# An antibody against ImmR, mutant by mutant

A glutamine on one helix of ImmR, a helix-turn-helix transcriptional regulator from Bacillota, points into the meeting place of an antibody's heavy chain (HC) and light chain (LC). To one side, the HC faces a pair of target glutamates. To the other, the LC faces a mix of nonpolar and basic side chains.

Target sequence: MNFKSMGQKIKRARERKGYTQEELAERVNLSVQHISVIERGIKAPRLETFLNIANELDVDADYLLADLLNVSEQLTSNELYDMMAEVSKKEKRRILEVVKVLIEMADK

Starting antibody Fv: VH: QITLKESGPTLVKPTQTLTLTCTVSGFSLTKSIVHWIRQPPGKALEWLGVIWGEGKTNYNAAFMSRLTITKDNSKNQVVLTMNNMDPVDTATYYCARLDTEVISFAYWGQGTLVTVSS VL: DIQMTQSPSSLSASVGDRVTITCKASQDIYIVLAWYQQKPGKAPKLLIYDATKRLTGVPDRFSGSGYGTDFTFTISSLQPEDIATYFCQQQFSFPYTFGQGTKLEIK

The two are predicted to dock like this:
Amino acid sequence: MNFKSMGQKIKRARERKGYTQEELAERVNLSVQHISVIERGIKAPRLETFLNIANELDVDADYLLADLLNVSEQLTSNELYDMMAEVSKKEKRRILEVVKVLIEMADK
Amino acid sequence: QITLKESGPTLVKPTQTLTLTCTVSGFSLTKSIVHWIRQPPGKALEWLGVIWGEGKTNYNAAFMSRLTITKDNSKNQVVLTMNNMDPVDTATYYCARLDTEVISFAYWGQGTLVTVSS
Amino acid sequence: DIQMTQSPSSLSASVGDRVTITCKASQDIYIVLAWYQQKPGKAPKLLIYDATKRLTGVPDRFSGSGYGTDFTFTISSLQPEDIATYFCQQQFSFPYTFGQGTKLEIK
């Protein structure tokens, strides 16, 4: 999986907000090199780190993730919610278990 | 040009508190971070901690209970305070800064040897 | 904490020899590794960053390689002025940690 697009979007958002890599690193409690390797697409951030970065930079997760998901070229966060609205309660639970596994794997 | 220089006592008795000052020039402490790193004689370097541009600190857990790093932006000074010194804390103490493009320790002070003995 | 294990602890070689020093990280640090040279009584001098990139002004005989946990530092043709101790260091996560060093001597 190629994280360079997400990393570049994080970098652009950081620069738009006027932060150096050092300033962002301070605010999200990571080393400066950790920010650097995320922005260069060498490492994908874990979910908590990703959310902290997105919140600090005031950017939508959909914008950051758009190029990483096969479905995201046709989906926005609204499209995902619309798809889930037509899913039975049983199927929603099954889908949520998959999402839970993905979240747990992002911690690694 | 970027410089860092450590100053403070070279001899400290066991249990006393060490205070070292890193005086910087060529960059602003309000936007840059400064690290403290020490080296016991003949041994590996040990990272002690960092103070960030807005004043947040991160400490090595091994020293955290007795280590404080503070700064005075107007005086261009970063201050290391380490309580309850022990002979095993005998080391050369450095302040250092990352290069902003390389993001590795390209700038070091000359270091100051602190001996802890009775 | 990420432990950095360097090998060998000391090395004796002749001028012109190829010298290789290895460094292992206890967990994945990707490319976030630096190599330093330190001469007696002096502060460390940065040579290599991002595992493979030479700092401007560092001679071409110095090189680095590796990714993840296994890293190598090489001096392609040892010179008399290369007598020093060499350290690796990770900057991926706090606390930053250093290898124990390799003391390099000329035969």

Every structure and binding effect here is a computational prediction, not a measurement. Numbering is sequential along each chain, and residues without an HC or LC label belong to the target. Each mutant is compared with the reference, the best design so far.

## 1. LC Val32

Q: What does LC Val32→Leu do in CDR-L1?

A: Predicted binding stays about the same. Valine rests against the central glutamine, Gln33, and the longer leucine also reaches Val37. The added contact brings no clear benefit, so valine stays.

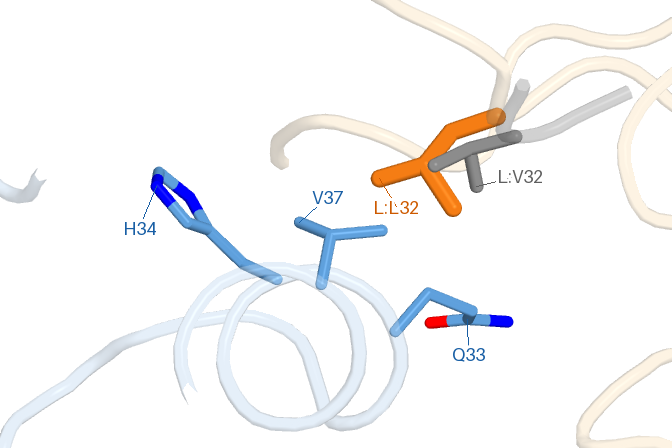
LC Val32→Leu beside Gln33, His34 and Val37, with the old side chain gray, the new one orange and target residues blue. In every panel, a dashed line is a polar contact in that particular model; the text follows the consensus of the predictions, so the two can differ.

## 2. HC Leu98

Q: How does HC Leu98→Val fare in CDR-H3?

A: The mutant is predicted to bind about as well. Leucine sits against target Val32, whereas valine only grazes Glu22 and Gln33. The lost contact seems dispensable on its own, though the reference keeps leucine.

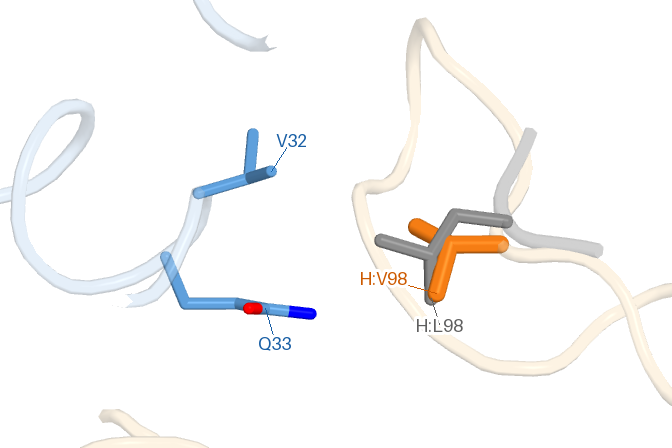
HC Leu98→Val near target Val32 and Gln33.

## 3. HC Ile103

Q: What happens with HC Ile103→Asp, also in CDR-H3?

A: It is predicted to bind worse. Isoleucine covers target Val32 and Gln33, with a backbone hydrogen bond to the latter. The mutant has no reliable modelled placement, but a short, charged side chain plausibly suits this partly nonpolar surface poorly. Isoleucine stays.

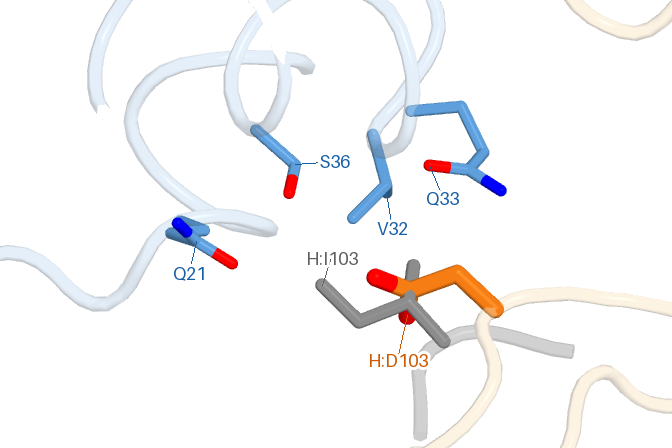
HC Ile103→Asp with target Gln21, Val32, Gln33 and Ser36.

## 4. LC Tyr30

Q: What follows from LC Tyr30→Leu in CDR-L1?

A: This mutant is predicted to bind far worse. Tyrosine lies against Ile42 and Lys43, and with leucine the arrangement of the complex becomes uncertain. A broad ring may cover this target loop in a way a smaller side chain cannot. Tyrosine is retained.

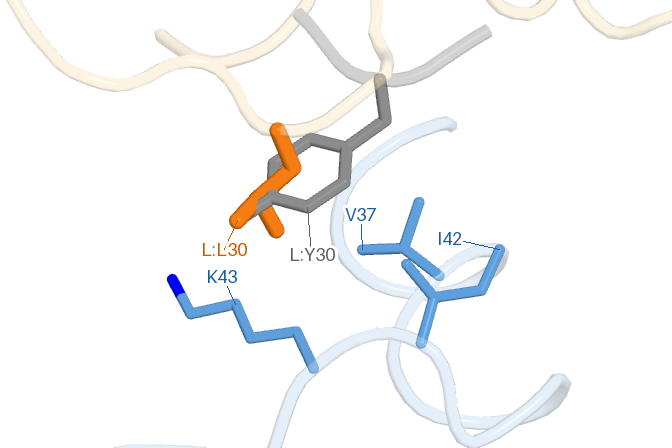
LC Tyr30→Leu beside target Val37, Ile42 and Lys43.

## 5. HC Glu54

Q: What is the effect of HC Glu54→Ala in CDR-H2?

A: Little changes in predicted binding. The salt bridge to Arg27 disappears while the backbone hydrogen bond to Glu26 survives, suggesting that the charge pair adds little net strength. Glutamate remains.

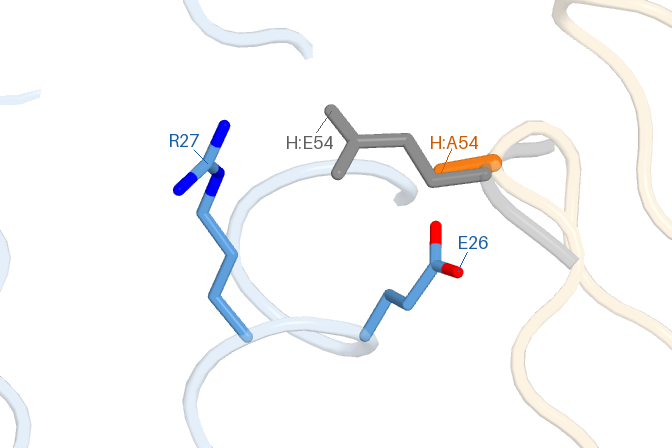
HC Glu54→Ala next to target Glu26 and Arg27.

## 6. HC Gly53, HC Ser104 and LC Asp50

Q: How do HC Gly53→Lys, HC Ser104→Asp and LC Asp50→Tyr act together?

A: The combination is predicted to bind worse and is dropped. In the reference, the glycine brushes Glu26, the serine brushes Gln33, and the CDR-L2 aspartate forms a salt bridge with Arg40. Tyrosine cannot make that bridge, but with simultaneous changes and no dependable structure, the cause is unresolved.

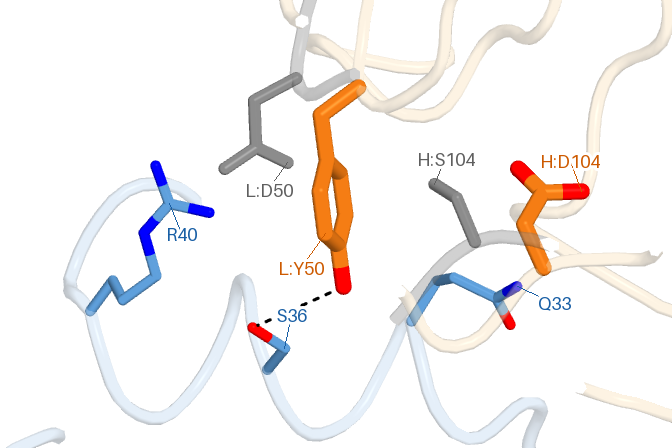
LC Asp50→Tyr and HC Ser104→Asp near target Gln33, Ser36 and Arg40.

## 7. HC Thr100

Q: What does HC Thr100→Asp do in CDR-H3?

A: The prediction is essentially a tie, so threonine stays. It only skims Glu22, while aspartate brings a like charge close to that residue. HC Glu54 also settles against Glu26. Any repulsion appears small or offset.

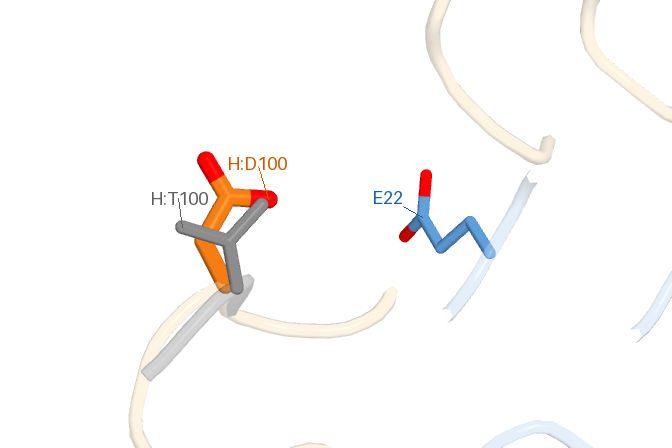
HC Thr100→Asp beside target Glu22.

## 8. LC Gln91

Q: How does CDR-L3 respond to LC Gln91→Leu?

A: The mutant is predicted to bind better and becomes the reference. Both side chains press against Gln33, although the backbone hydrogen bond to Ser31 is missing from this model. Elsewhere, Glu26 gains packing from HC Glu54 and a backbone hydrogen bond with HC Gly55. Leucine may be easier to bury than a polar amide, and may subtly reseat the antibody.

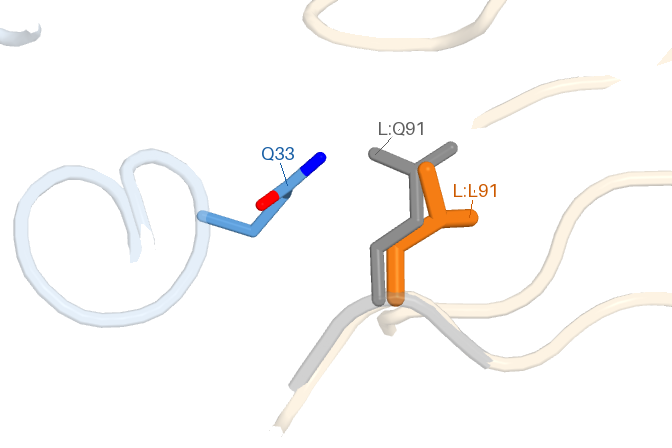
LC Gln91→Leu against target Gln33.

## 9. LC Phe92

Q: What about LC Phe92→Arg, next door?

A: With arginine, the antibody is predicted to bind far worse. Phenylalanine contacts His34 and Lys43 and makes a backbone hydrogen bond to Ser31. The mutant cannot be placed with confidence, though a positive charge near Lys43 is a plausible liability. The reference is unchanged.

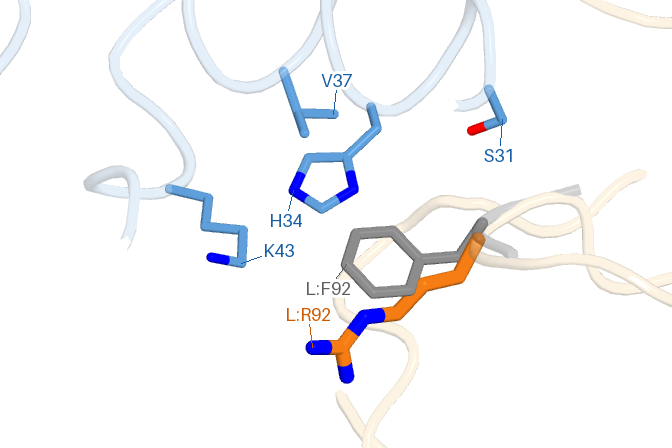
LC Phe92→Arg, overlaid on the reference pose, with target Ser31, His34, Val37 and Lys43.

## 10. HC Thr100 again

Q: How does HC Thr100→Ser compare?

A: It is predicted to bind much like the reference. Removing the methyl group turns a glancing touch on Glu22 into no lasting contact. As with aspartate, this position seems peripheral, and threonine is kept.

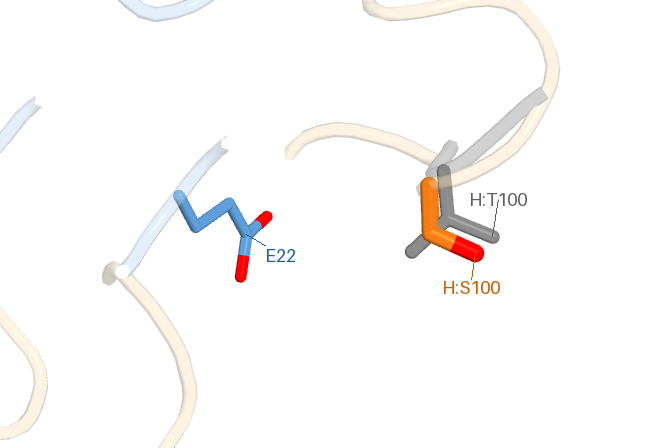
HC Thr100→Ser near target Glu22.

## 11. LC Phe92 again

Q: What happens with LC Phe92→Leu?

A: This version is predicted to bind better, and leucine is carried forward. It preserves the Ser31 backbone bond and His34 packing but no longer reaches Lys43, while LC Tyr96 loses a hydrogen bond to Gln33. Those losses do not explain the gain. Taken with the arginine result, a compact nonpolar side chain seems to suit the position.

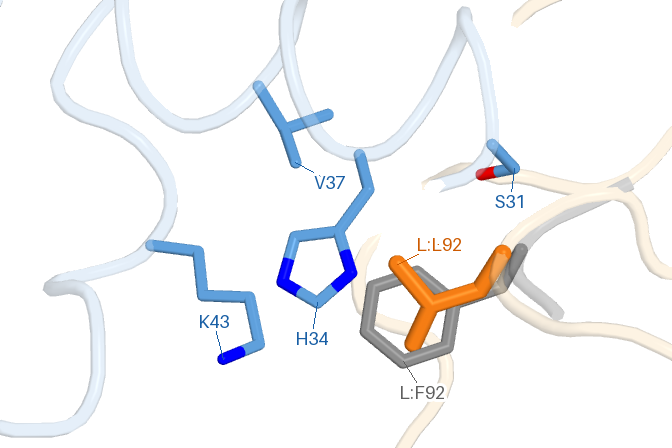
LC Phe92→Leu with target Ser31, His34, Val37 and Lys43.

## 12. HC Ser32, HC Ile33 and LC Ser93

Q: What comes of combining HC Ser32→Lys, HC Ile33→Ala and LC Ser93→Glu?

A: The mutant is predicted to bind better, so all three mutations enter the reference. Beforehand, both CDR-H1 residues only graze Glu22. Now lysine lies against it and forms a salt bridge, alanine makes a backbone hydrogen bond to it, and HC Trp52 regains its packing there. The LC position hardly contacts Ser31 either way. A closer, charge-matched fit around Glu22 is a likely explanation, but no single mutation can take the credit.

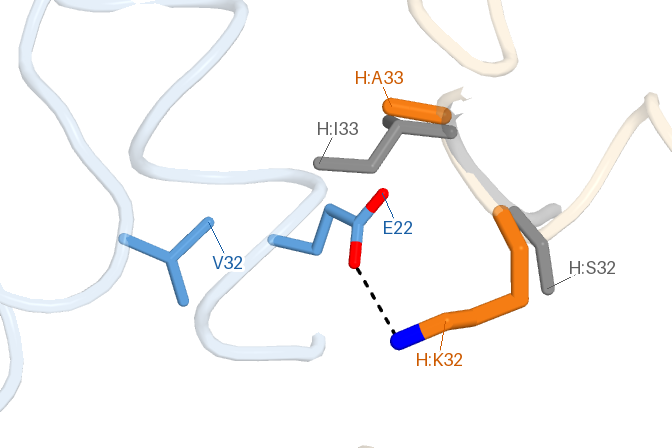
HC Ile33→Ala and HC Ser32→Lys beside target Glu22 and Val32.

## 13. HC Lys56

Q: What does HC Lys56→Arg change in CDR-H2?

A: Predicted binding is roughly level, and lysine stays. Both residues lean on Glu26 and make a backbone hydrogen bond to it. Arginine exchanges lysine's bonds to Asn29 and the Glu26 backbone for one to the Arg27 backbone, apparently an even trade.

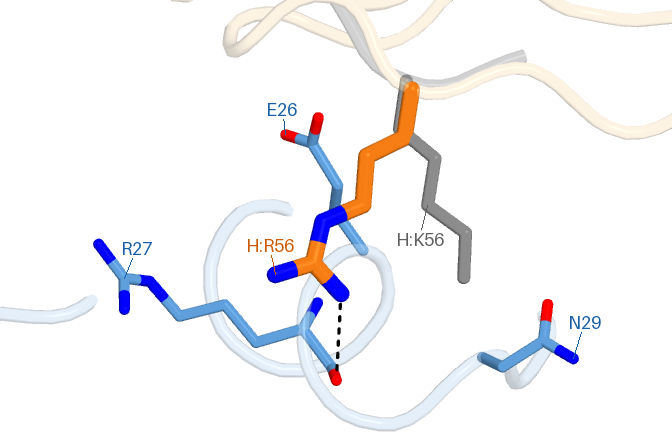
HC Lys56→Arg with target Glu26, Arg27 and Asn29.

## 14. HC Ile103, HC Ser104 and LC Phe94

Q: How do HC Ile103→Val, HC Ser104→Arg and LC Phe94→Trp fare together?

A: The resulting antibody is predicted to bind worse and is set aside. Valine loses isoleucine's hold on target Val32 and Gln33, and arginine, like serine, only skims Gln33. Tryptophan keeps the Ser31 contact and adds Leu30. The lost central packing may outweigh that addition, though the effects are not separated.

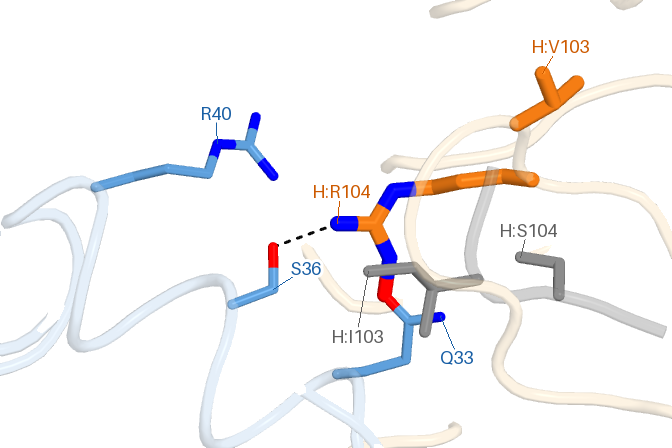
HC Ile103→Val and HC Ser104→Arg near target Gln33, Ser36 and Arg40, with the reference overlaid on the mutant's pose.

## 15. HC Lys32, HC Trp52 and HC Glu54

Q: What results from HC Lys32→Tyr, HC Trp52→Tyr and HC Glu54→Trp?

A: This aromatic set is predicted to bind worse, and the reference stands. Replacing lysine removes the Glu22 salt bridge. HC Tyr52 still meets Glu22 and Glu26 but misses Ala25 and target Val32. HC Trp54 spreads over Tyr19, Glu23, Glu26 and Arg27, giving up the Arg27 salt bridge. Its wider coverage seemingly fails to make up for the combined losses.

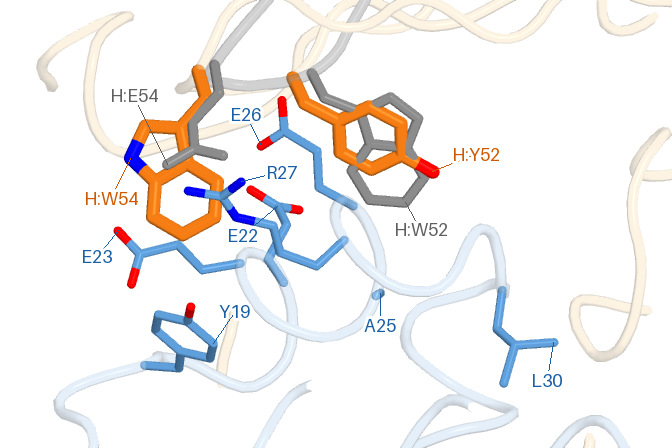
HC Trp52→Tyr and HC Glu54→Trp among target Tyr19, Glu22, Glu23, Ala25, Glu26 and Arg27.

## 16. HC Ile103, LC Tyr30 and LC Val32

Q: What do HC Ile103→Leu, LC Tyr30→Gly and LC Val32→Leu do together?

A: The mutant is predicted to bind far worse and is not kept. HC Leu103 preserves isoleucine's contacts and LC Leu32 again adds Val37, but glycine lets go of Ile42 and Lys43. Elsewhere, LC Leu92 picks up Lys43 and LC Tyr96 packs and hydrogen-bonds with Gln33, while HC Trp52 and HC Leu98 slip off target Val32. Mutant 4 makes the missing tyrosine the leading suspect, without clearing the other changes.

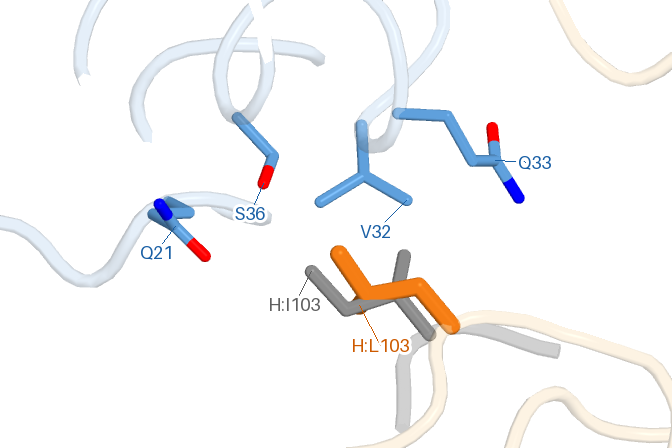
HC Ile103→Leu with target Gln21, Val32, Gln33 and Ser36.

## What ImmR wants from a binder

The best design is mutant 12, which is predicted to bind far better than the start. It carries HC Ser32→Lys, HC Ile33→Ala, LC Gln91→Leu, LC Phe92→Leu and LC Ser93→Glu, and its interface is modelled with confidence.

Final sequence: VH: QITLKESGPTLVKPTQTLTLTCTVSGFSLTKKAVHWIRQPPGKALEWLGVIWGEGKTNYNAAFMSRLTITKDNSKNQVVLTMNNMDPVDTATYYCARLDTEVISFAYWGQGTLVTVSS VL: DIQMTQSPSSLSASVGDRVTITCKASQDIYIVLAWYQQKPGKAPKLLIYDATKRLTGVPDRFSGSGYGTDFTFTISSLQPEDIATYFCQQLLEFPYTFGQGTKLEIK

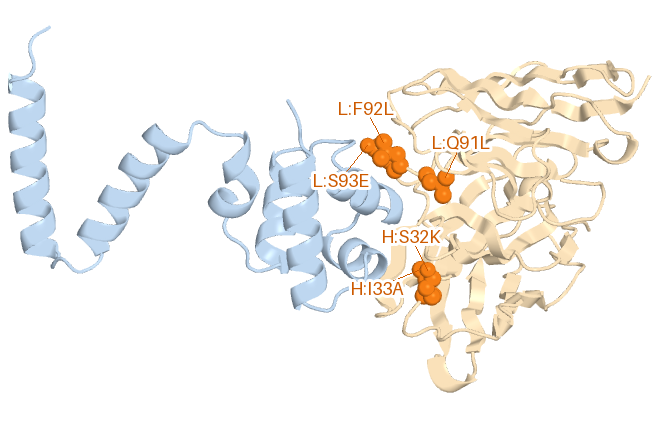
The whole final complex, with the target pale blue, the antibody pale orange and side chains that differ from the start as orange spheres.

At the center, the predictions favor nonpolar packing, with HC Ile103 over target Val32 and Gln33, LC Leu91 against Gln33 and LC Leu92 against His34. Both leucines make backbone hydrogen bonds to Ser31 in the final model. Beside them, the ring of LC Tyr30 is the preferred cover for Ile42 and Lys43.

On the acidic side, they favor positive HC Lys32 and small HC Ala33 at Glu22, with broad HC Trp52 spanning the helix, although this evidence comes only from combined mutations. Single substitutions at HC positions 54, 56, 98 and 100 and at LC position 32 make little predicted difference.

The predictions argue against shrinking LC Tyr30, or putting aspartate at HC position 103 or arginine at LC position 92. They also suggest that extra contact at the rim is a poor exchange for established packing.